The target is an SRPBCC family protein from Actinomycetes, possibly a single domain of a longer chain. Proteins of this family typically fold around a deep, largely hydrophobic cavity.

Target sequence: MRTVETSATLHAQPDEIWKVIGNPLRWGEWLVIHKSWKTDVPEALETGVTATAAATVMNMPITIDWTFDEVDRFRSIALSGTTRAAVTLALDIRLRAQGATTGVDVVARINGGMIDGPMGGVFAKSIVGALDKSLAKMGALSA

The predicted site is mostly greasy, with charge at its edges. Strand residues M60, P61, I62 and T63 run through it, beside loop residues M58 and N59. Helix residues M114, V122 and F123 and loop residues G117, P118 and M119 add another nonpolar patch. The positive charges are K35, K38, R84 and K125.

The binder is a 72-residue miniprotein that meets this site with two helices, called helix 1 and helix 2 below.

Starting binder: PLTPEEQQEADEEEWMRLFQREANRLIRRVRRRAREEGTETPDEVDDLLEPRLDRLVRRYMRLYRRWRRRNQ

The predicted pose of the binder on its target:
Amino acid sequence: MRTVETSATLHAQPDEIWKVIGNPLRWGEWLVIHKSWKTDVPEALETGVTATAAATVMNMPITIDWTFDEVDRFRSIALSGTTRAAVTLALDIRLRAQGATTGVDVVARINGGMIDGPMGGVFAKSIVGALDKSLAKMGALSA
Amino acid sequence: PLTPEEQQEADEEEWMRLFQREANRLIRRVRRRAREEGTETPDEVDDLLEPRLDRLVRRYMRLYRRWRRRNQ
Repeated sequence: MRTVETSATLHAQPDEIWKVIGNPLRWGEWLVIHKSWKTDVPEALETGVTATAAATVMNMPITIDWTFDEVDRFRSIALSGTTRAAVTLALDIRLRAQGATTGVDVVARINGGMIDGPMGGVFAKSIVGALDKSLAKMGALSA
Repeated sequence: PLTPEEQQEADEEEWMRLFQREANRLIRRVRRRAREEGTETPDEVDDLLEPRLDRLVRRYMRLYRRWRRRNQ
């Protein structure tokens, strides 16, 4: 199991950022690994929502069954997922108001699959890179 | 000489390159066959790829563990 973390400072308020990340229909615009939803999703995230996503990691298609464990509007999203290969994921996104800007922290915990194998360090670096790009896209959409 | 940390990173990069090459070859083969047969949508093909890629991951984990024991 590995934990990967990244953060960015966005030039937008938490409510502006939430118009992007709090609407699952917009996840394809910013989250690099996300391709599409295989199930219906609401326009506004809520605690307890479940949804199945088609994702791509390192050119490999992956299906993720997400549960949105906690959604605290304008502040945080916590979700957990399972892949068809029994890989488990936990993703925590937190917004910290900083006056004119917002700090965004992303923590991902991954258990099973490649992360636990001989290529786990290289794989973890690839995931951090994807999350970094995702935060940059989030910032551009919220500006 | 490389430090133990530098050597481990080099080994992981080499194993990742080998895995990626095989994974990409598998993906191209399966997608090409699906196009030729015309019986599956792209999404259905991706669903078929997932378990095959998982098996490839598991195989590479076993190969690496065996290699490491021989090179201790």

Every structure and every change in binding described here is a computer prediction, and none has been tested at the bench. Each step tries two swaps together on the baseline, the best design so far.

Problem: On helix 1, M16Q puts a polar side chain in place of a greasy one, and F19D trades an aromatic ring for a negative charge. How does the starting design take this?

Solution: The double swap is a far poorer predicted binder, so the baseline stays. M16 packs against M58, M114, M119, V122 and F123, and F19 against M60 and M114. The model finds no trustworthy pose for the variant, so its new contacts can't be read. A likely reason is that polar and charged groups are poor partners for so many nonpolar residues.

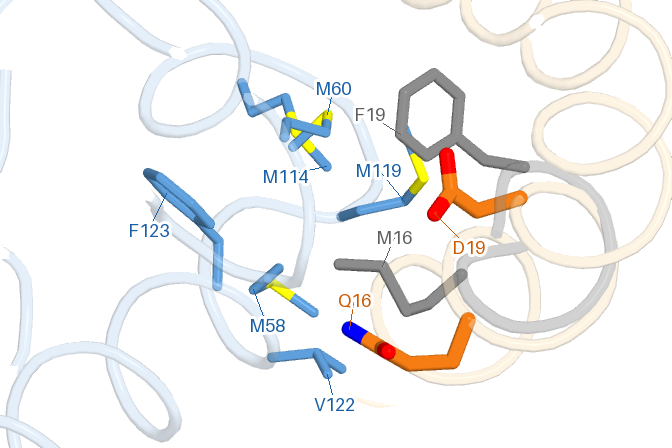
Binder swaps M16Q and F19D laid onto the earlier design's pose, with the old side chains gray, the new ones orange and target residues M58, M60, M114, M119, V122 and F123 blue. In every panel, a dashed line is a polar contact in that particular model; only those that persist from model to model count as bonds in the text.

Problem: E12I makes a charged position on helix 1 greasy, while M61E does the reverse on helix 2. Does the exchange pay?

Solution: Yes, predicted binding is stronger, and both swaps join the baseline. E12 only grazes P118, M119 and V122, whereas I12 packs on M119. M61 touches G117 and P118, and E61 keeps just P118. M16 and F19 lose M114, and E50 loses R84. The gain at position 12 plausibly reflects a nonpolar side chain meeting a nonpolar residue, but the two swaps aren't separated.

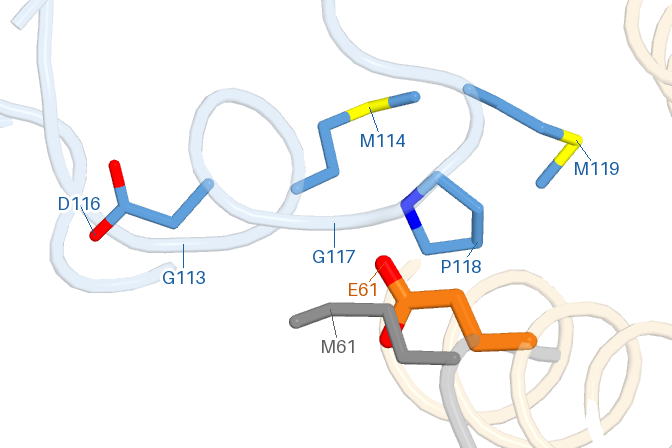
Binder swap M61E beside target residues G113, M114, D116, G117, P118 and M119.

Problem: Two helix 1 positions become branched and aliphatic: M16V, which is shorter, and Q20I, which is no longer polar. What changes?

Solution: Almost nothing; the variant is about as likely to bind, by the model, and the baseline stands. V16 keeps M119 and V122 but gives up M58. I20 still packs on M58 but loses the hydrogen bond from the Q20 side chain to M58's backbone. I12 also lets go of M119. These losses cost little overall, perhaps because the new side chains still suit greasy surroundings.

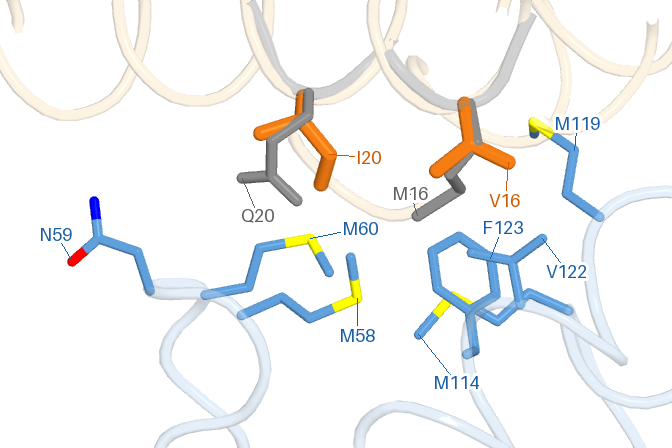
Binder swaps M16V and Q20I beside target residues M58, N59, M60, M114, M119, V122 and F123.

Problem: I27M puts a longer, more flexible side chain on helix 1, and E50Q removes a negative charge from helix 2 while keeping nearly the same shape. Is either feature needed?

Solution: The pair is a poorer predicted binder, and the baseline is kept. M27 holds M60 and adds N59. Q50 keeps both hydrogen bonds to T63, one of them to its backbone, and still packs on P61 and I62, losing only its packing on T63. Contacts this similar don't explain the drop; the missing charge at position 50 is one possibility.

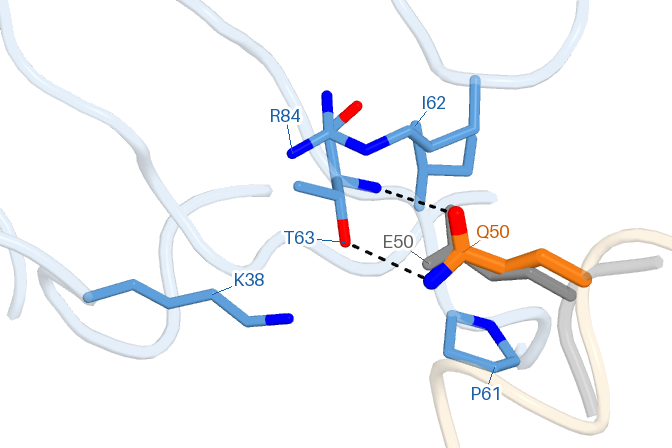
Binder swap E50Q beside target residues K38, P61, I62, T63 and R84.

Problem: On helix 2, D46K reverses a charge and Y64M replaces an aromatic ring with a flexible chain. Can the interface absorb both?

Solution: By the model it can't: the variant is much less likely to bind, and the baseline is unchanged. D46 forms a salt bridge with the target's K35 and packs on P61, while Y64 packs on P118. No dependable pose emerges for the variant. A lysine at 46 would probably repel K35, though the share owed to Y64M is unknown.

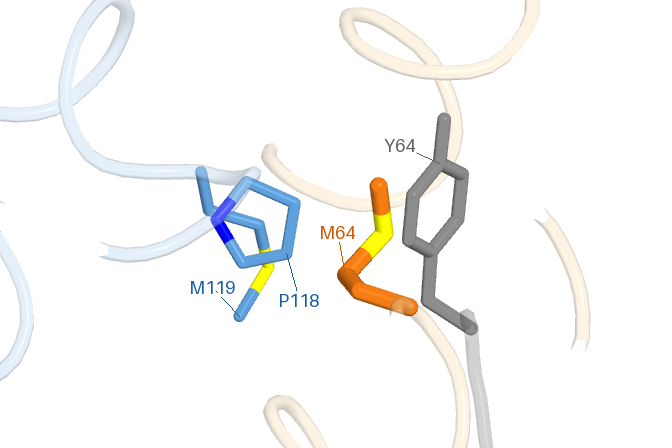
Binder swap Y64M laid onto the earlier design's pose, beside target residues P118 and M119.

Problem: Q20Y brings a large aromatic side chain to helix 1, and Y60F strips a hydroxyl from helix 2. Does the added ring help?

Solution: The modelled interaction gets weaker, so neither swap is kept. Y20 still packs on M58 but lacks Q20's hydrogen bond to the M58 backbone, and I12 loses M119. Position 60 only brushes M119 before and after. Since Q20I also lost that bond at little cost, the bond alone is a weak explanation; the bulk of tyrosine may matter more.

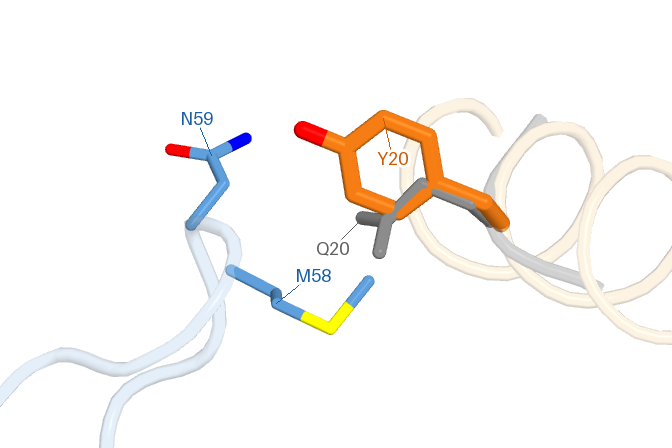
Binder swap Q20Y beside target residues M58 and N59.

Problem: I12E restores the starting residue on helix 1, and D46E lengthens an acidic side chain on helix 2. Is the same charge on a longer arm good enough?

Solution: This pair is a poorer predicted binder, and the baseline remains. E12 falls back to grazing P118, M119 and V122. E46 still packs on P61 but no longer bridges K35. M16 and F19 regain M114 and E50 regains R84, while I27 loses M60 and E50 loses P61. The lost salt bridge is a reasonable suspect, but I12E may contribute.

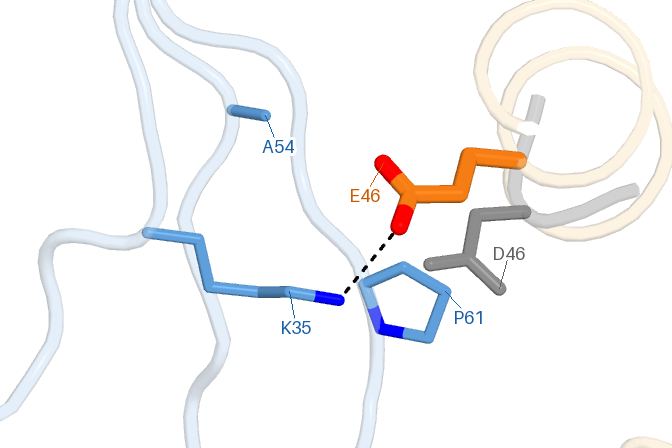
Binder swap D46E beside target residues K35, A54 and P61.

Problem: Helix 2 loses one negative charge through D46N and has another reversed through E50K. What do those acids contribute?

Solution: Apparently a good deal, since predicted binding is far weaker and the baseline holds. D46 pairs with K35 and packs on P61; E50 hydrogen-bonds to T63 and its backbone and packs on P61, I62 and T63. The variant yields no reliable pose. With K35, K38 and R84 all on this side of the target, removing negative charge and adding positive is probably unfavorable.

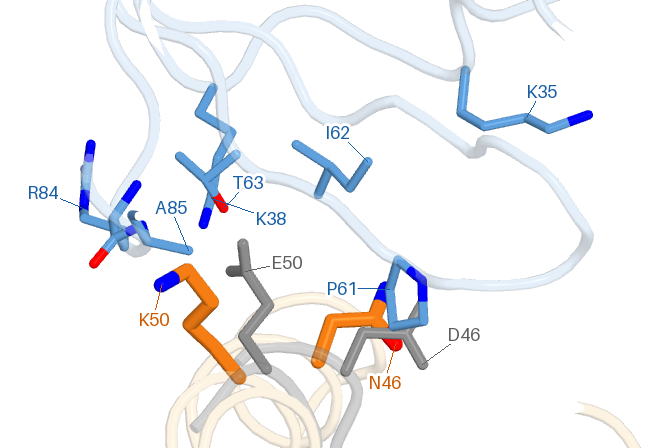
Binder swaps E50K and D46N beside target residues K35, K38, P61, I62, T63, R84 and A85.

Problem: Q20S shortens a polar side chain on helix 1, and R58K exchanges one positive residue for another on helix 2. Does the interface notice?

Solution: Hardly: the variant is level with the baseline as a predicted binder, and the baseline stays. S20 merely skims M58, without Q20's packing or hydrogen bond, and I27 loses M60. Position 58 has no steady contact with the target either way. Q20's contacts therefore look helpful at most, not essential.

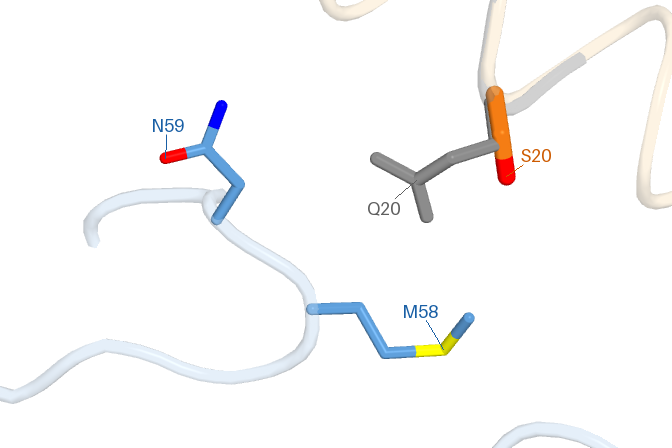
Binder swap Q20S beside target residues M58 and N59.

Problem: I12E returns on helix 1, now with E61Q, which neutralizes a charge on helix 2. Does this combination change the balance?

Solution: The modelled interaction is essentially unchanged, and the baseline is retained. E12 gives up its packing on M119. Q61 keeps P118 and gains a side-chain hydrogen bond to the backbone of G113, while E13 picks up V122 and M16 and F19 pick up M114. The gains may offset the loss, which would fit the level result.

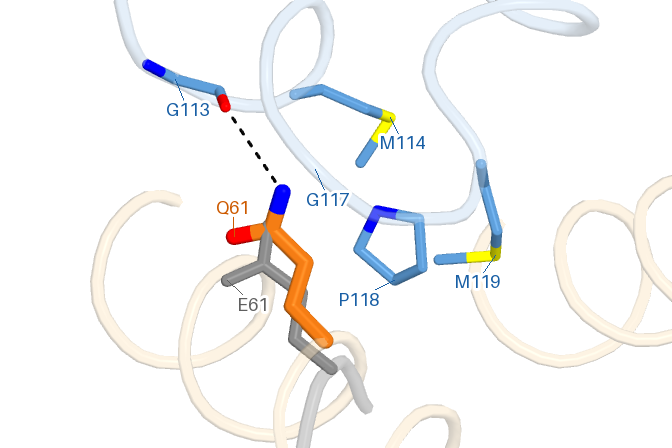
Binder swap E61Q beside target residues G113, M114, G117, P118 and M119.

Problem: I12D puts a short acid on helix 1, and D54I turns an acid on helix 2 into a greasy residue. Where does that leave binding?

Solution: About where it was, by the model, so the baseline isn't replaced. D12 only grazes P118, M119 and V122. I54 keeps A85 and adds R84. M16 and F19 gain M114 and E50 gains R84, but I27 loses M60 and E50 loses P61. One swap may be masking the other, and this step can't tell.

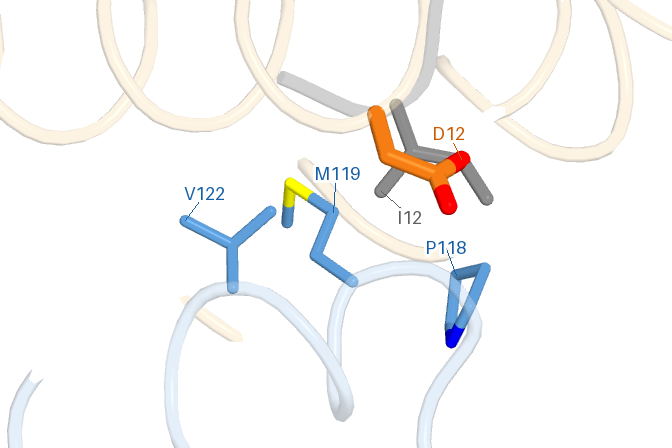
Binder swap I12D beside target residues P118, M119 and V122.

Problem: D46Y replaces a small acid on helix 2 with a large ring, and E50D shortens a neighboring acid. Is keeping one charge sufficient?

Solution: The variant is a far poorer predicted binder, and the baseline carries on. Again the model offers no pose to rely on, so only the old contacts are clear: D46 with K35 and P61, E50 with P61, I62 and T63. Tyrosine can't replace the charge that pairs with K35, and aspartate may be too short to do E50's work.

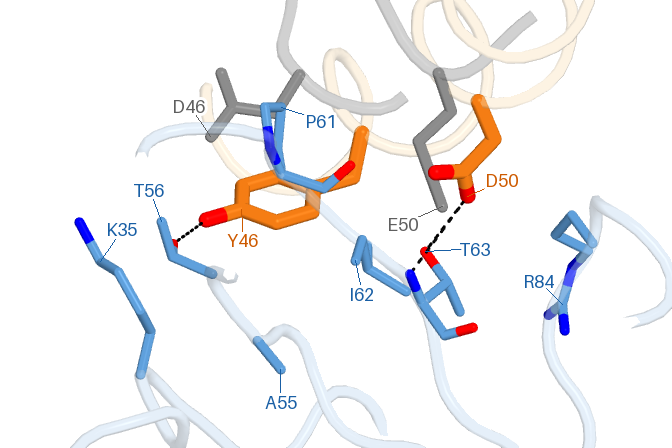
Binder swaps D46Y and E50D beside target residues K35, A55, T56, P61, I62, T63 and R84.

Problem: I27L moves a branch point on helix 1, and E61L makes position 61 on helix 2 greasy again. Do two leucines suit the site?

Solution: Predicted binding is much weaker, and the baseline stays put. L27 swaps M60 for N59 and P61, L61 still packs on P118, E50 gains R84, and L49 loses P61. These modest shifts don't account for so large a fall, and the two swaps can't be told apart.

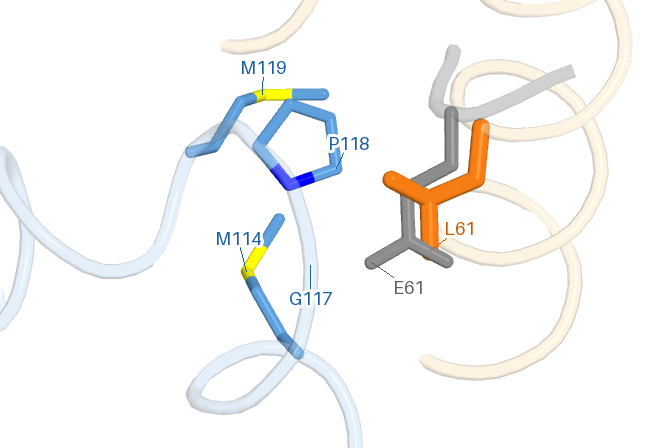
Binder swap E61L beside target residues M114, G117, P118 and M119.

Problem: On helix 2, D46E lengthens the acid once more, and L53F puts a ring where leucine sits. Can both positions take the extra size?

Solution: The model says no: this is a far poorer predicted binder, and the baseline survives. Yet E46 keeps both the K35 salt bridge and P61, and F53 keeps M60 and P61. E50 gains R84 and I27 loses M60. The contacts don't explain the result, though added size at either position could be a strain.

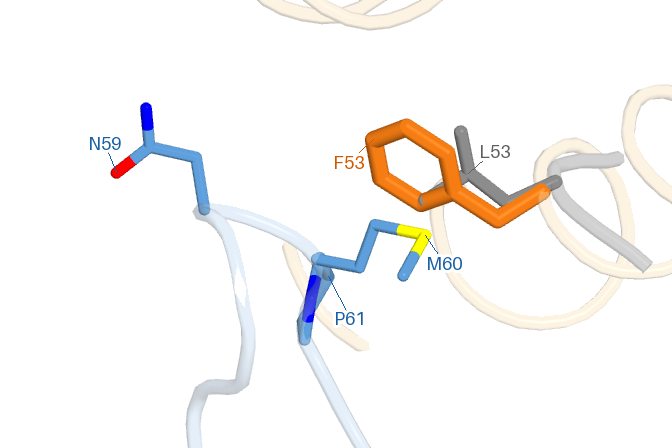
Binder swap L53F, tried with D46E, beside target residues N59, M60 and P61.

Problem: L53F comes back, this time with E13Y, which replaces an acid on helix 1 with a tyrosine. Does the new partner rescue it?

Solution: The pair is still less likely to bind, by the model, and the baseline is kept. Y13 does gain packing on V122 and a hydrogen bond to K125, where E13 only grazed both. F53 again holds M60 and P61. I12 loses M119, and I27 trades M60 for N59. New contacts at 13 aren't enough; the bulk of F53 may be costly.

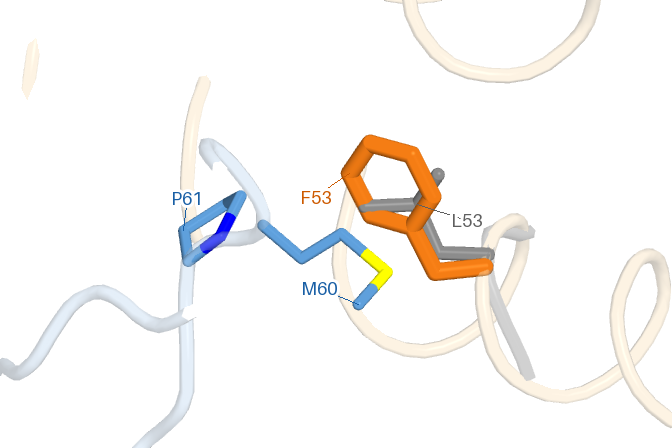
Binder swap L53F, tried with E13Y, beside target residues M60 and P61.

Problem: On helix 2, L49E makes a greasy residue acidic and V57F enlarges a small one. How much change does this face allow?

Solution: Too much is asked here, as the modelled interaction gets far weaker and the baseline stands. L49 packs on P61 and V57 on M114, but the variant has no pose worth interpreting. Charge is a poor match for P61's nonpolar surface, which may explain part of the fall.

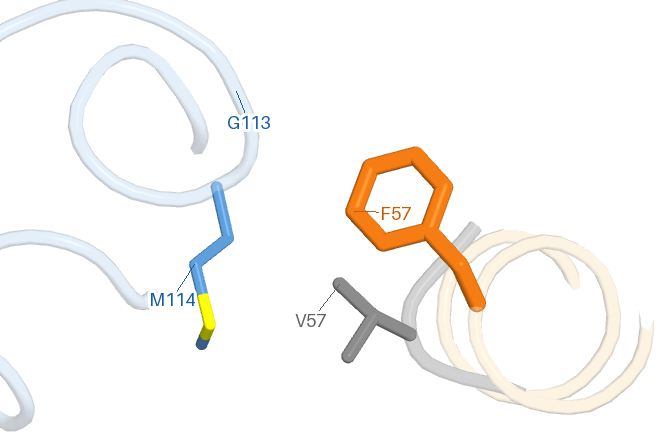
Binder swap V57F laid onto the earlier design's pose, beside target residues G113 and M114.

Problem: D46T keeps a small polar residue on helix 2 but drops its charge, while R58F adds a ring nearby. Is small and polar enough at 46?

Solution: It seems not; the variant is a poorer predicted binder, and the baseline remains. T46 still packs on P61 but loses the salt bridge with K35, and E50 loses P61. Position 58 has no steady target contact before or after. The missing charge at 46 is the likelier cause, though R58F isn't ruled out.

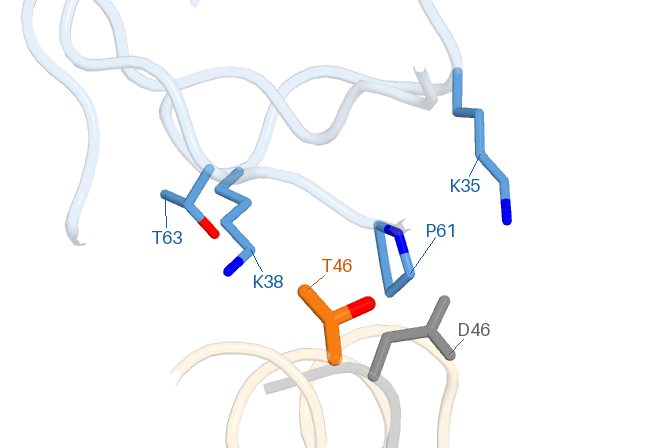
Binder swap D46T beside target residues K35, K38, P61 and T63.

Problem: M16A trims a long side chain on helix 1 to a stub, and D54I reappears on helix 2. What does this pairing do?

Solution: It is a better predicted binder, and both swaps enter the baseline. A16 keeps M119 and V122 but gives up M58. I54 keeps A85 and adds R84. I27 gains N59, while E50 gains R84 and loses P61. A small nonpolar residue may simply fit well at 16, but the credit can't be divided between the swaps.

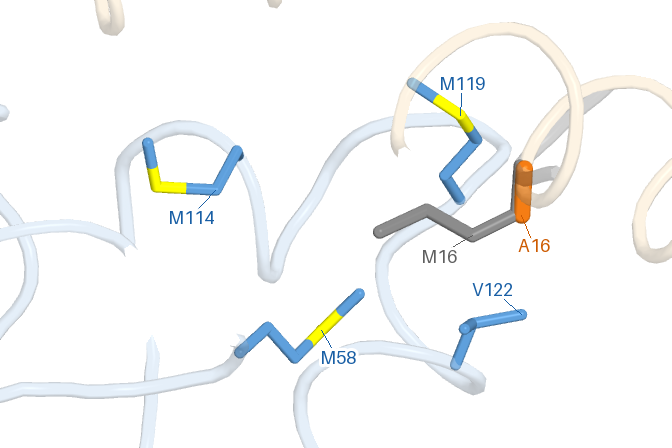
Binder swap M16A beside target residues M58, M114, M119 and V122.

The best design overall is therefore the starting binder with E12I, M61E, M16A and D54I, and it is a better predicted binder than the start.

Final binder: PLTPEEQQEADIEEWARLFQREANRLIRRVRRRAREEGTETPDEVDDLLEPRLIRLVRRYERLYRRWRRRNQ

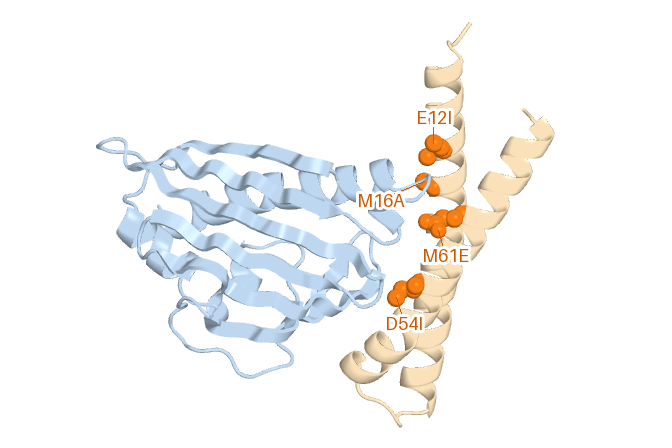
The whole final complex, with the target pale blue, the binder pale orange and the side chains that differ from the start shown as orange spheres.

What does this target want from a binder? The predictions favor a greasy core edged with acids. On helix 1, position 16 does best small and nonpolar: alanine is in the winning pair, valine holds level, and glutamine appears in a steep fall. F19 packs on M60, M119 and F123, and its one swap, to an acid, shares that fall. I27 covers N59 and M60, and neither methionine nor leucine improves on it in company. Isoleucine at 12 arrives with a gain, yet acids there sometimes come out level, so its value is uncertain. Position 20 is tolerant, except perhaps of a large ring.

On helix 2, keep D46. It pairs with K35, and every replacement tried there coincides with weaker predicted binding, even glutamate. Keep E50 as well, for T63, I62 and R84: glutamine, lysine and aspartate all sit in poorer variants. D43 and D47 add salt bridges to K35 and K38 in the final model, though neither is tested. Leave L53 as leucine against M60 and P61, and keep L49 nonpolar for P61. Isoleucine at 54 looks promising beside R84 and A85. At 61, glutamate or glutamine seems safer than leucine. V57 and Y64 pack on the M114 and P118 side, but each is tested only once, alongside another swap.

Above all, the predictions advise against placing positive charge near K35, K38 and R84, burying charge against the methionines and P61, or assuming that a larger side chain with more contacts will bind better.